# Designing a minibinder for a bacterial DUF2171 domain-containing protein

Target, a DUF2171 domain-containing protein: MVDVSQIKEHAEVIGADGVHVGTVDHVDGDRIKLTKNDSPSTEDGQGAKHHYLPVGLVAAVEGDTVRLSATAQNAQDLFEEDE

Starting binder: SFEFIIPFDSPAELLEHLANIARILEKRKRNVITLTFVPRSPAARLVRDWIYREIKADPALDKTLIENPDGTVTVTIRDKDAFIRFAEEIIAQN

A model of the two together, with the target as the first chain:
Amino acid sequence: MVDVSQIKEHAEVIGADGVHVGTVDHVDGDRIKLTKNDSPSTEDGQGAKHHYLPVGLVAAVEGDTVRLSATAQNAQDLFEEDE
Amino acid sequence: SFEFIIPFDSPAELLEHLANIARILEKRKRNVITLTFVPRSPAARLVRDWIYREIKADPALDKTLIENPDGTVTVTIRDKDAFIRFAEEIIAQN
Repeated sequence: MVDVSQIKEHAEVIGADGVHVGTVDHVDGDRIKLTKNDSPSTEDGQGAKHHYLPVGLVAAVEGDTVRLSATAQNAQDLFEEDE
Repeated sequence: SFEFIIPFDSPAELLEHLANIARILEKRKRNVITLTFVPRSPAARLVRDWIYREIKADPALDKTLIENPDGTVTVTIRDKDAFIRFAEEIIAQN
């Protein structure tokens, strides 16, 4: 049972393979909002968008680290974007 | 394919992961998934054995089962909708 209340602002999100995915901005309902720092800026001057991960992807919360059940690449393929 | 590595200490934790993965997959186009079941305690090894047997016994699942040397079990399921149905059924039974 993963306790989403243990997910701290600025926690590192890593994939099941230990590879960095992003950094937690905050938990937004059943989704984890990631900071823009891990998103590329657009070349036309628009800021990067926040990406979201479903909290159901969380396998463990280990202090200041959130480990996903998906590899980092699969987690990126599962990103939801702020519309 | 999507790859998931699922650590667990109890049947409830394992089933929660399966439910969450099934929900994530409902809206995705990739049809092949790989699940590695990682028991985190000696008691959880019984749960690993149980889920392995349930998957092995289900004739509707098109699957490949691998028993890894480290004591984990990897399952590849080639029809995500069949996996979603399996997950819903096993959760309902428990």

All structures and effects here come from computed models and their comparison, not from measurement.

## Step 1: E16->D

For binding to the target, E16->D is predicted to be neutral. E16, on the binder's first helix, only grazes target M1 and V2. Aspartate keeps the charge but is one carbon shorter and brushes M1 alone, so there seems to have been little to lose. The starting design remains the current lead.

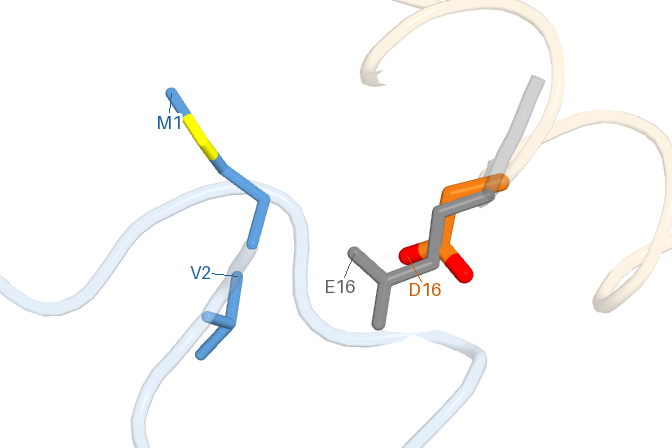
E16->D near target M1 and V2, with the old side chain in gray, the new one in orange and target residues in blue. Here and below, any dashes link polar atoms that lie close in one sampled model; the text goes by what most predictions agree on, which may be fewer bonds.

## Step 2: I24->L

All told, the I24->L variant is predicted to bind the target more weakly. I24, also on the first helix, nestles against target P54, L57 and L78, a hydrophobic cluster. Leucine is equally large and greasy but branches farther from the backbone. The variant cannot be placed reliably on the target, so a poorer fit of shape is only an inference. I24 stays.

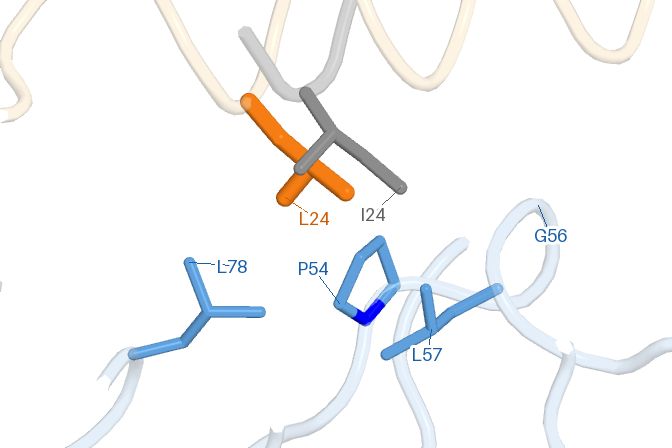
I24->L beside target P54, G56, L57 and L78.

## Step 3: I24->M

In the presence of I24->M, modelled binding appears diminished. Methionine offers the same cluster a longer, flexible, unbranched chain, and again no dependable arrangement emerges. With two hydrophobic substitutes faring worse, the site probably favors isoleucine's particular shape, and the lead keeps it.

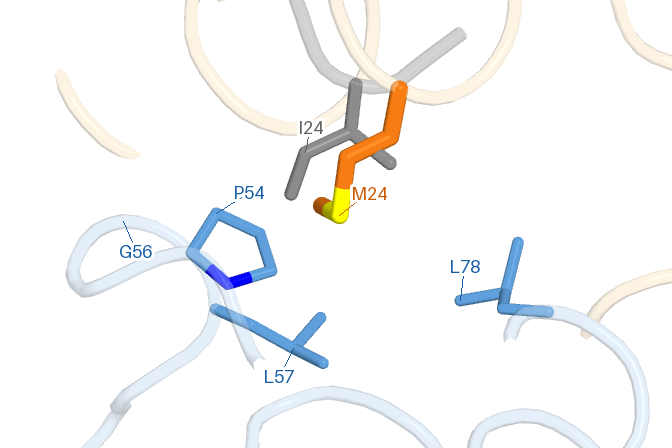
I24->M beside target P54, G56, L57 and L78.

## Step 4: E3->R

E3->R, when compared with the current lead, produces roughly equivalent predicted binding. E3 lies on the binder's first strand and has a backbone hydrogen bond with target N74. Arginine preserves that bond and also leans on target T71. A bond involving the backbone may explain why reversing the charge matters so little. The replacement is not kept.

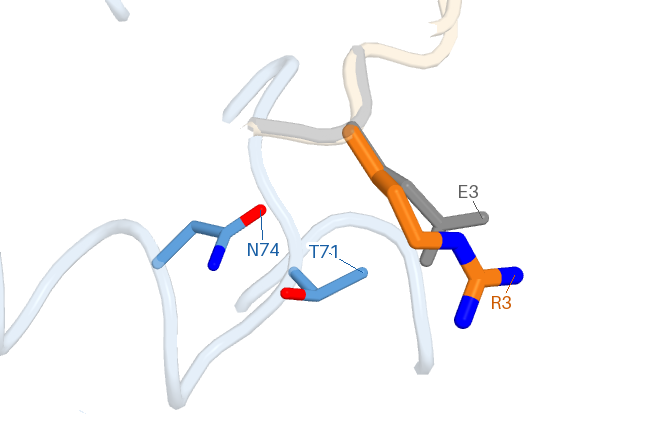
E3->R near target T71 and N74.

## Step 5: F2->W

The F2->W variant binds the target better, according to the prediction. F2, on the first strand, rests against N74 and L78 in a target helix. Tryptophan retains both and extends to D77, so its broader ring system plausibly covers more of that helix. This variant becomes the current lead.

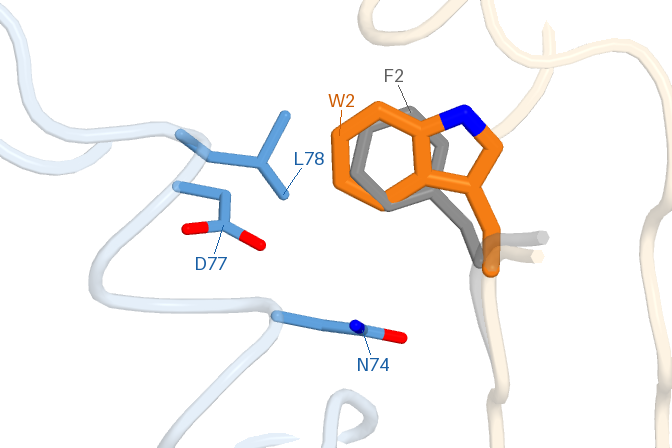
F2->W against target N74, D77 and L78.

## Step 6: F4->Y

F4->Y, applied to this binder, is expected to yield a much looser binder of the target. F4, on the first strand, sits against target L57, S69 and A70. Tyrosine adds just a hydroxyl, yet the model can no longer position the binder with confidence. The site may lack room or a hydrogen-bonding partner for a polar tip. F4 is retained.

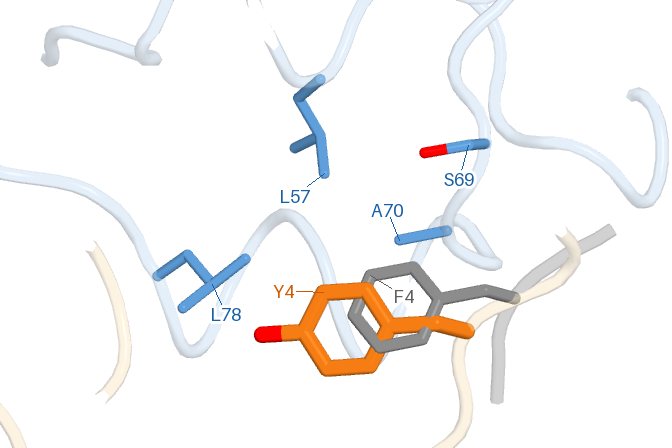
F4->Y among target L57, S69, A70 and L78.

## Step 7: E3->D and F4->L

For binding to the target, E3->D with F4->L is predicted to be strongly detrimental. D3 keeps the backbone hydrogen bond with target N74. L4 still meets target S69 and A70 but falls short of L57, and binder W2 and R30 both stop resting against target D77. The contacts cast suspicion on the smaller side chain at position 4, though this pair alone cannot settle it. Neither replacement is kept.

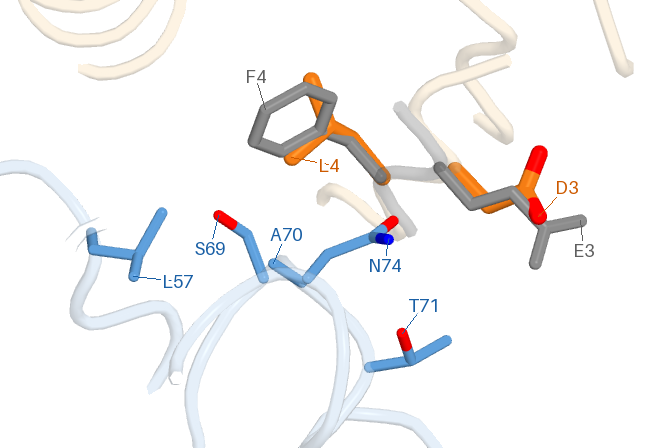
F4->L and E3->D with target L57, S69, A70, T71 and N74.

## Step 8: E3->Y and R28->L

All told, the variant with E3->Y and R28->L is computed to bind far more weakly. Y3 maintains the backbone bond with target N74. R28, in a binder loop, hydrogen-bonds to the backbone of target D77 and lies along L78, whereas leucine cannot donate that bond and scarcely reaches L78.

Binder F4 also loses target A70, and binder R30 loses its contact with D77, salt bridge included. A loosened loop is a plausible cause, but the tyrosine may share the blame. The lead is unchanged.

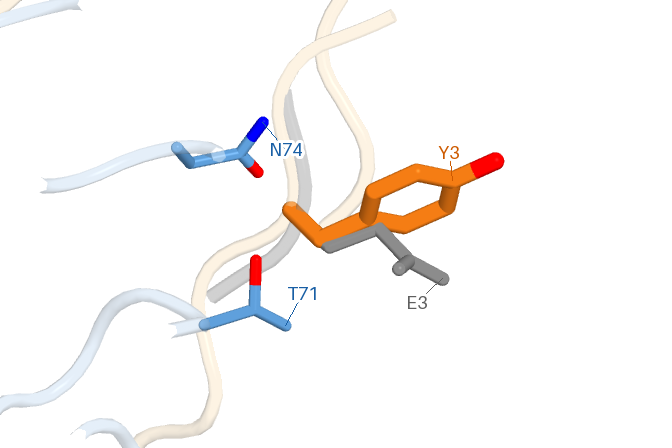
E3->Y near target T71 and N74.

## Step 9: F4->L

In the presence of F4->L alone, modelled binding appears greatly diminished. The losses match those of step 7: position 4 no longer reaches target L57, and binder W2 and R30 no longer nestle against target D77. Leucine is therefore enough to do the damage without E3->D. Taken with the tyrosine result, this suggests a site suited to a flat, wholly nonpolar ring, and F4 stays.

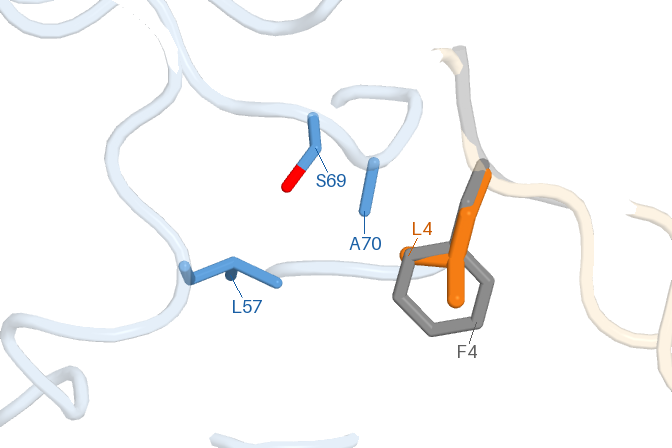
F4->L beside target L57, S69 and A70.

## Step 10: E16->K and R28->K

E16->K and R28->K together, when compared with the current lead, produce similar predicted binding. K16 lies against target M1, as E16 does in the lead, despite the opposite charge. K28 gives up the hydrogen bond to the backbone of target D77 but stays on L78. A long, positive side chain may be sufficient at position 28, although the two replacements could be offsetting each other. Neither is adopted.

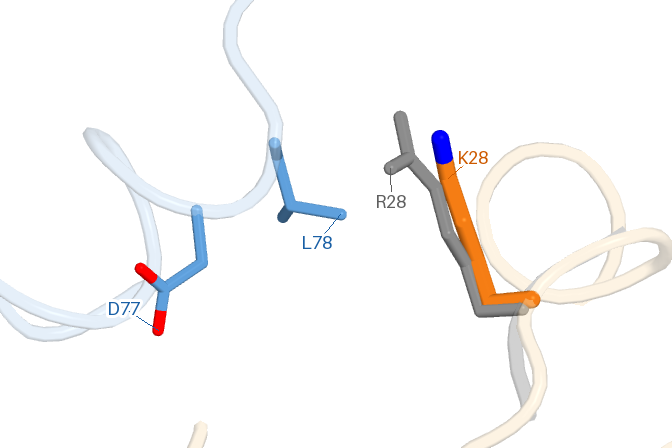
R28->K beside target D77 and L78.

## Step 11: S1->K and E16->Y

The variant with S1->K and E16->Y binds the target much better, the model suggests. At the binder's N-terminus, S1 only skims target N74, while K1 forms a backbone hydrogen bond with it. On the first helix, Y16 spreads over target V2 as well as M1, and an aromatic ring is a reasonable partner for these hydrophobic residues. Either change, or both, could account for the gain. They join W2 in the new lead.

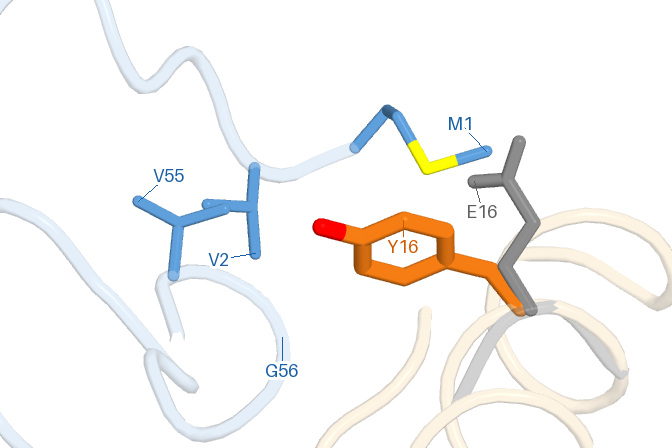
E16->Y beside target M1, V2, V55 and G56.

## Step 12: W2->F

W2->F, applied to this binder, yields a looser binder of the target in the prediction. Restoring phenylalanine keeps target N74 and L78 but surrenders D77. The surroundings shift too: binder F4 regains target L57, R28 hydrogen-bonds to the backbone of target L78, and E3 leaves target T71. The result agrees with step 5 in favoring the larger ring, so W2 stays.

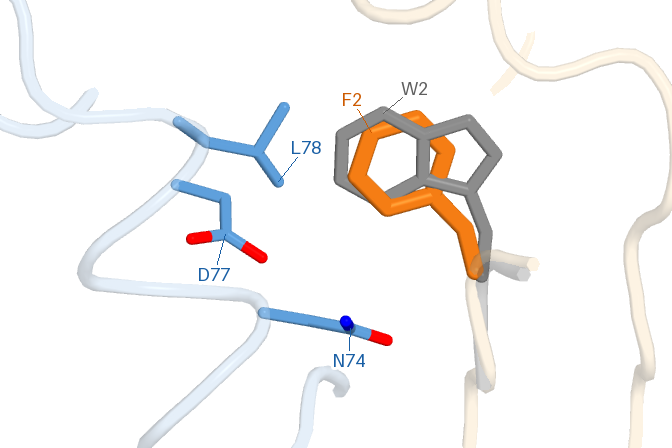
W2->F against target N74, D77 and L78.

## Step 13: I66->L

For binding to the target, I66->L is expected to be neutral. Position 66 is on the binder's third strand, where neither side chain makes lasting contact with the target. Binder E3 slips off target T71 at no evident cost, which suggests that this contact is a minor one. The lead keeps I66.

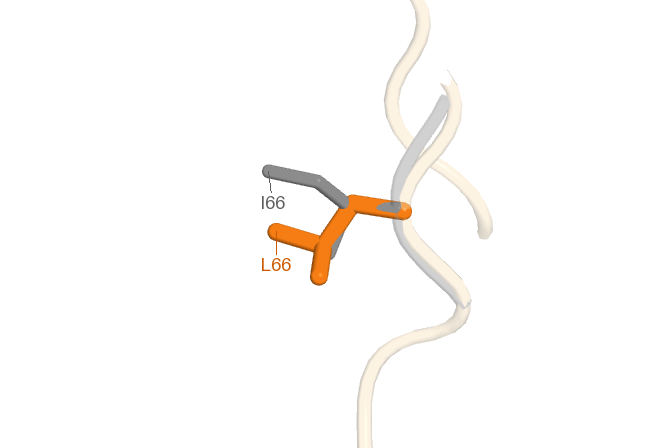
I66->L, with no target residue close enough to be drawn.

## Step 14: Q93->S

All told, the Q93->S variant is predicted to bind about as well as the lead. Q93 is on the third helix, near the binder's C-terminus, and neither it nor serine steadily touches the target. Exchanging polar side chains here leaves the interface essentially alone. The replacement is not carried forward.

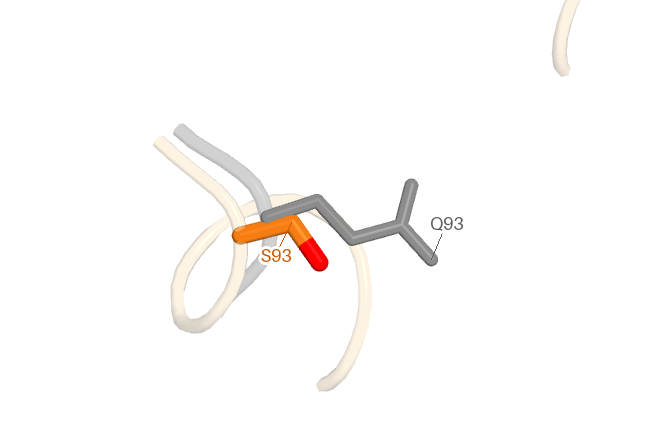
Q93->S, with no target residue close enough to be drawn.

## Step 15: E13->L and R30->L

In the presence of E13->L and R30->L, modelled binding appears sharply diminished. On the first helix, L13 touches target M1 as E13 does. In the loop, R30 lies against target D77 and forms a salt bridge with it, while uncharged L30 has no lasting target contact. Binder E3 also loses target T71. The broken charge pair is an obvious candidate, but position 13 may contribute too. Both replacements are dropped.

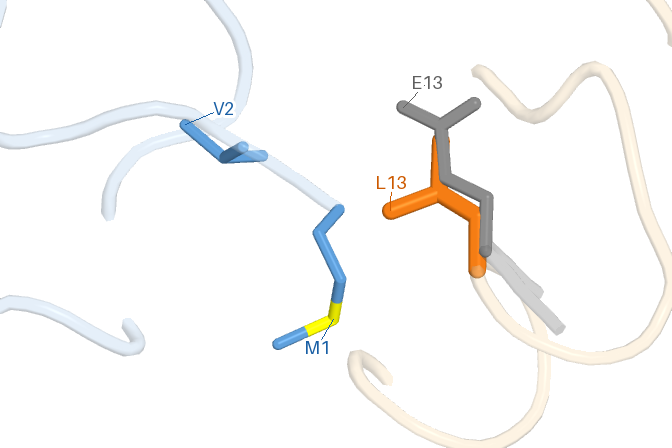
E13->L near target M1 and V2.

## Step 16: R28->L

R28->L on its own, when compared with the current lead, produces looser predicted binding. Leucine forfeits both the hydrogen bond to the backbone of target D77 and the contact with L78. Along the binder's first strand, E3 loses target T71, and F4 loses S69 and A70. Since lysine was tolerated in step 10, length and positive charge may matter more than that particular hydrogen bond. R28 stays.

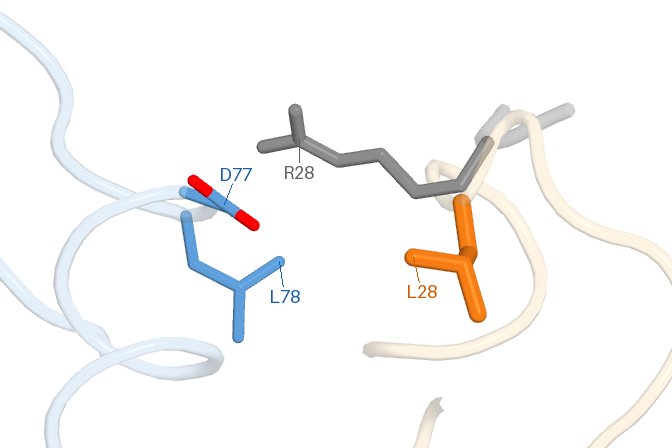
R28->L beside target D77 and L78.

## Step 17: E13->N

The E13->N variant binds the target worse, going by the model. Binder E13 rests against target M1, which the shorter, neutral asparagine hardly reaches. The cost could come from lost reach, lost charge or asparagine's poorer suitability for a helix. The lead retains E13.

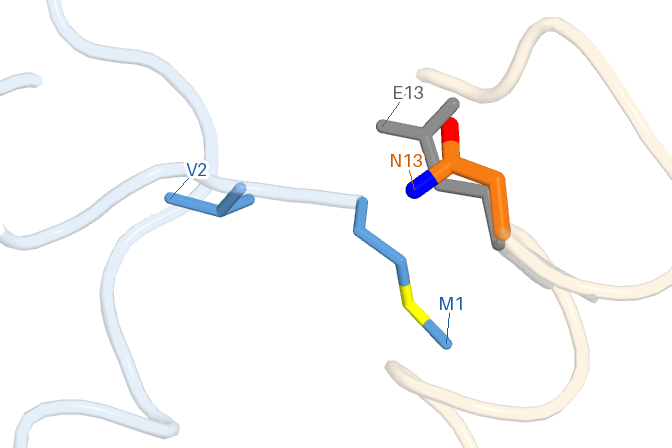
E13->N near target M1 and V2.

## Step 18: W2->H

W2->H, applied to this binder, is expected to yield a far looser binder of the target. The smaller, more polar ring touches only target L78, abandoning N74 and D77. Binder K1 loses its bond with N74, E3 leaves target T71 and F4 leaves S69.

New contacts from F4 to target L57 and L78, and from R28 to the L78 backbone, evidently do not compensate. Predicted binding thus falls from tryptophan to phenylalanine to histidine, consistent with a need for a broad, mostly nonpolar surface. W2 is kept.

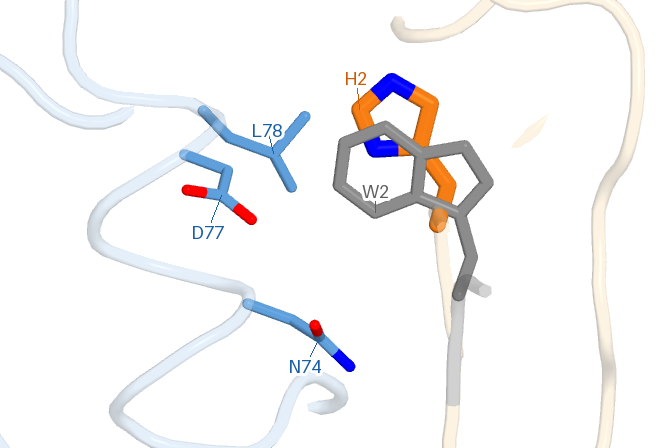
W2->H beside target N74, D77 and L78.

## Step 19: E13->W

For binding to the target, E13->W is predicted to be strongly detrimental. Tryptophan touches target V2 in addition to the M1 that glutamate meets, so the contacts do not explain the drop. Every variant that replaces E13 removes its negative charge and fares worse, which hints that the charge matters, though no salt bridge is seen. E13 stays.

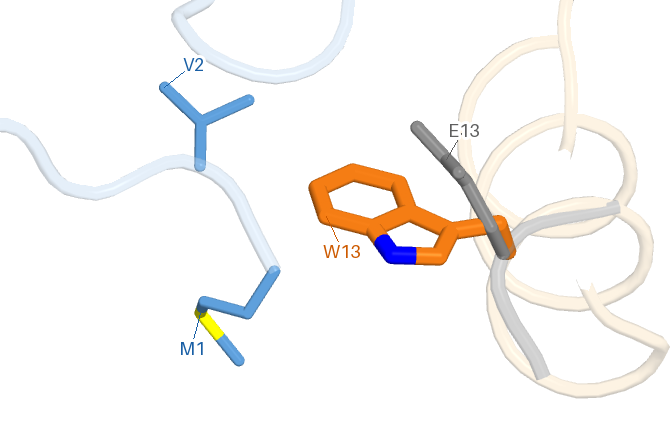
E13->W near target M1 and V2.

## What this target wants from a binder

The best design overall is the lead from step 11. It carries S1->K, F2->W and E16->Y, has a confidently modelled interface, and is predicted to bind far better than the starting design.

Final binder: KWEFIIPFDSPAELLYHLANIARILEKRKRNVITLTFVPRSPAARLVRDWIYREIKADPALDKTLIENPDGTVTVTIRDKDAFIRFAEEIIAQN

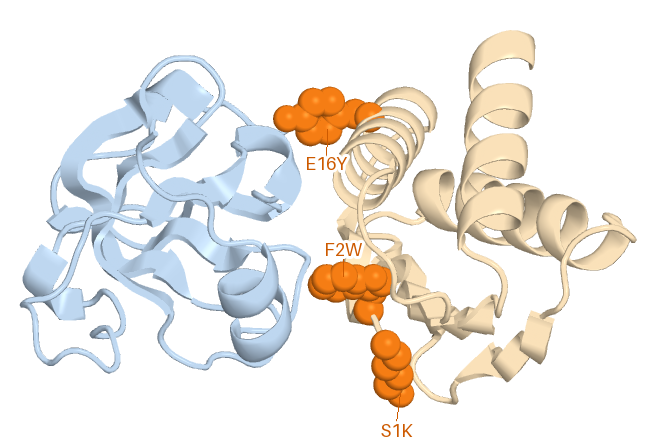
The final complex, with the target in pale blue, the binder in pale orange and the side chains that differ from the start as orange spheres.

The predictions favor a first strand that follows the target closely, with backbone-to-backbone hydrogen bonds from binder E3 to target T71 and from I5 to S69. Binder position 2 does best with tryptophan across target N74, D77 and L78, and position 4 with phenylalanine against S69 and A70. Position 3 accepts either charge. Binder I5, P7 and N20 also touch target A16, A59 and G56, respectively, but their preferences are untested.

On the first helix, the models favor isoleucine at position 24 against target P54, L57 and L78, and glutamate at 13 beside M1. Tyrosine at 16, over target M1 and V2, is favored together with lysine at 1, though their separate contributions are unknown. In the binder's loop, long, positive side chains at 28 and 30 appear to suit target D77 and L78.

The predictions argue against a smaller ring at 2, tyrosine or leucine at 4, leucine or methionine at 24, asparagine or tryptophan at 13, and leucine at 28 or, less certainly, 30. The replacements at 66 and 93, away from the interface, bring no predicted gain.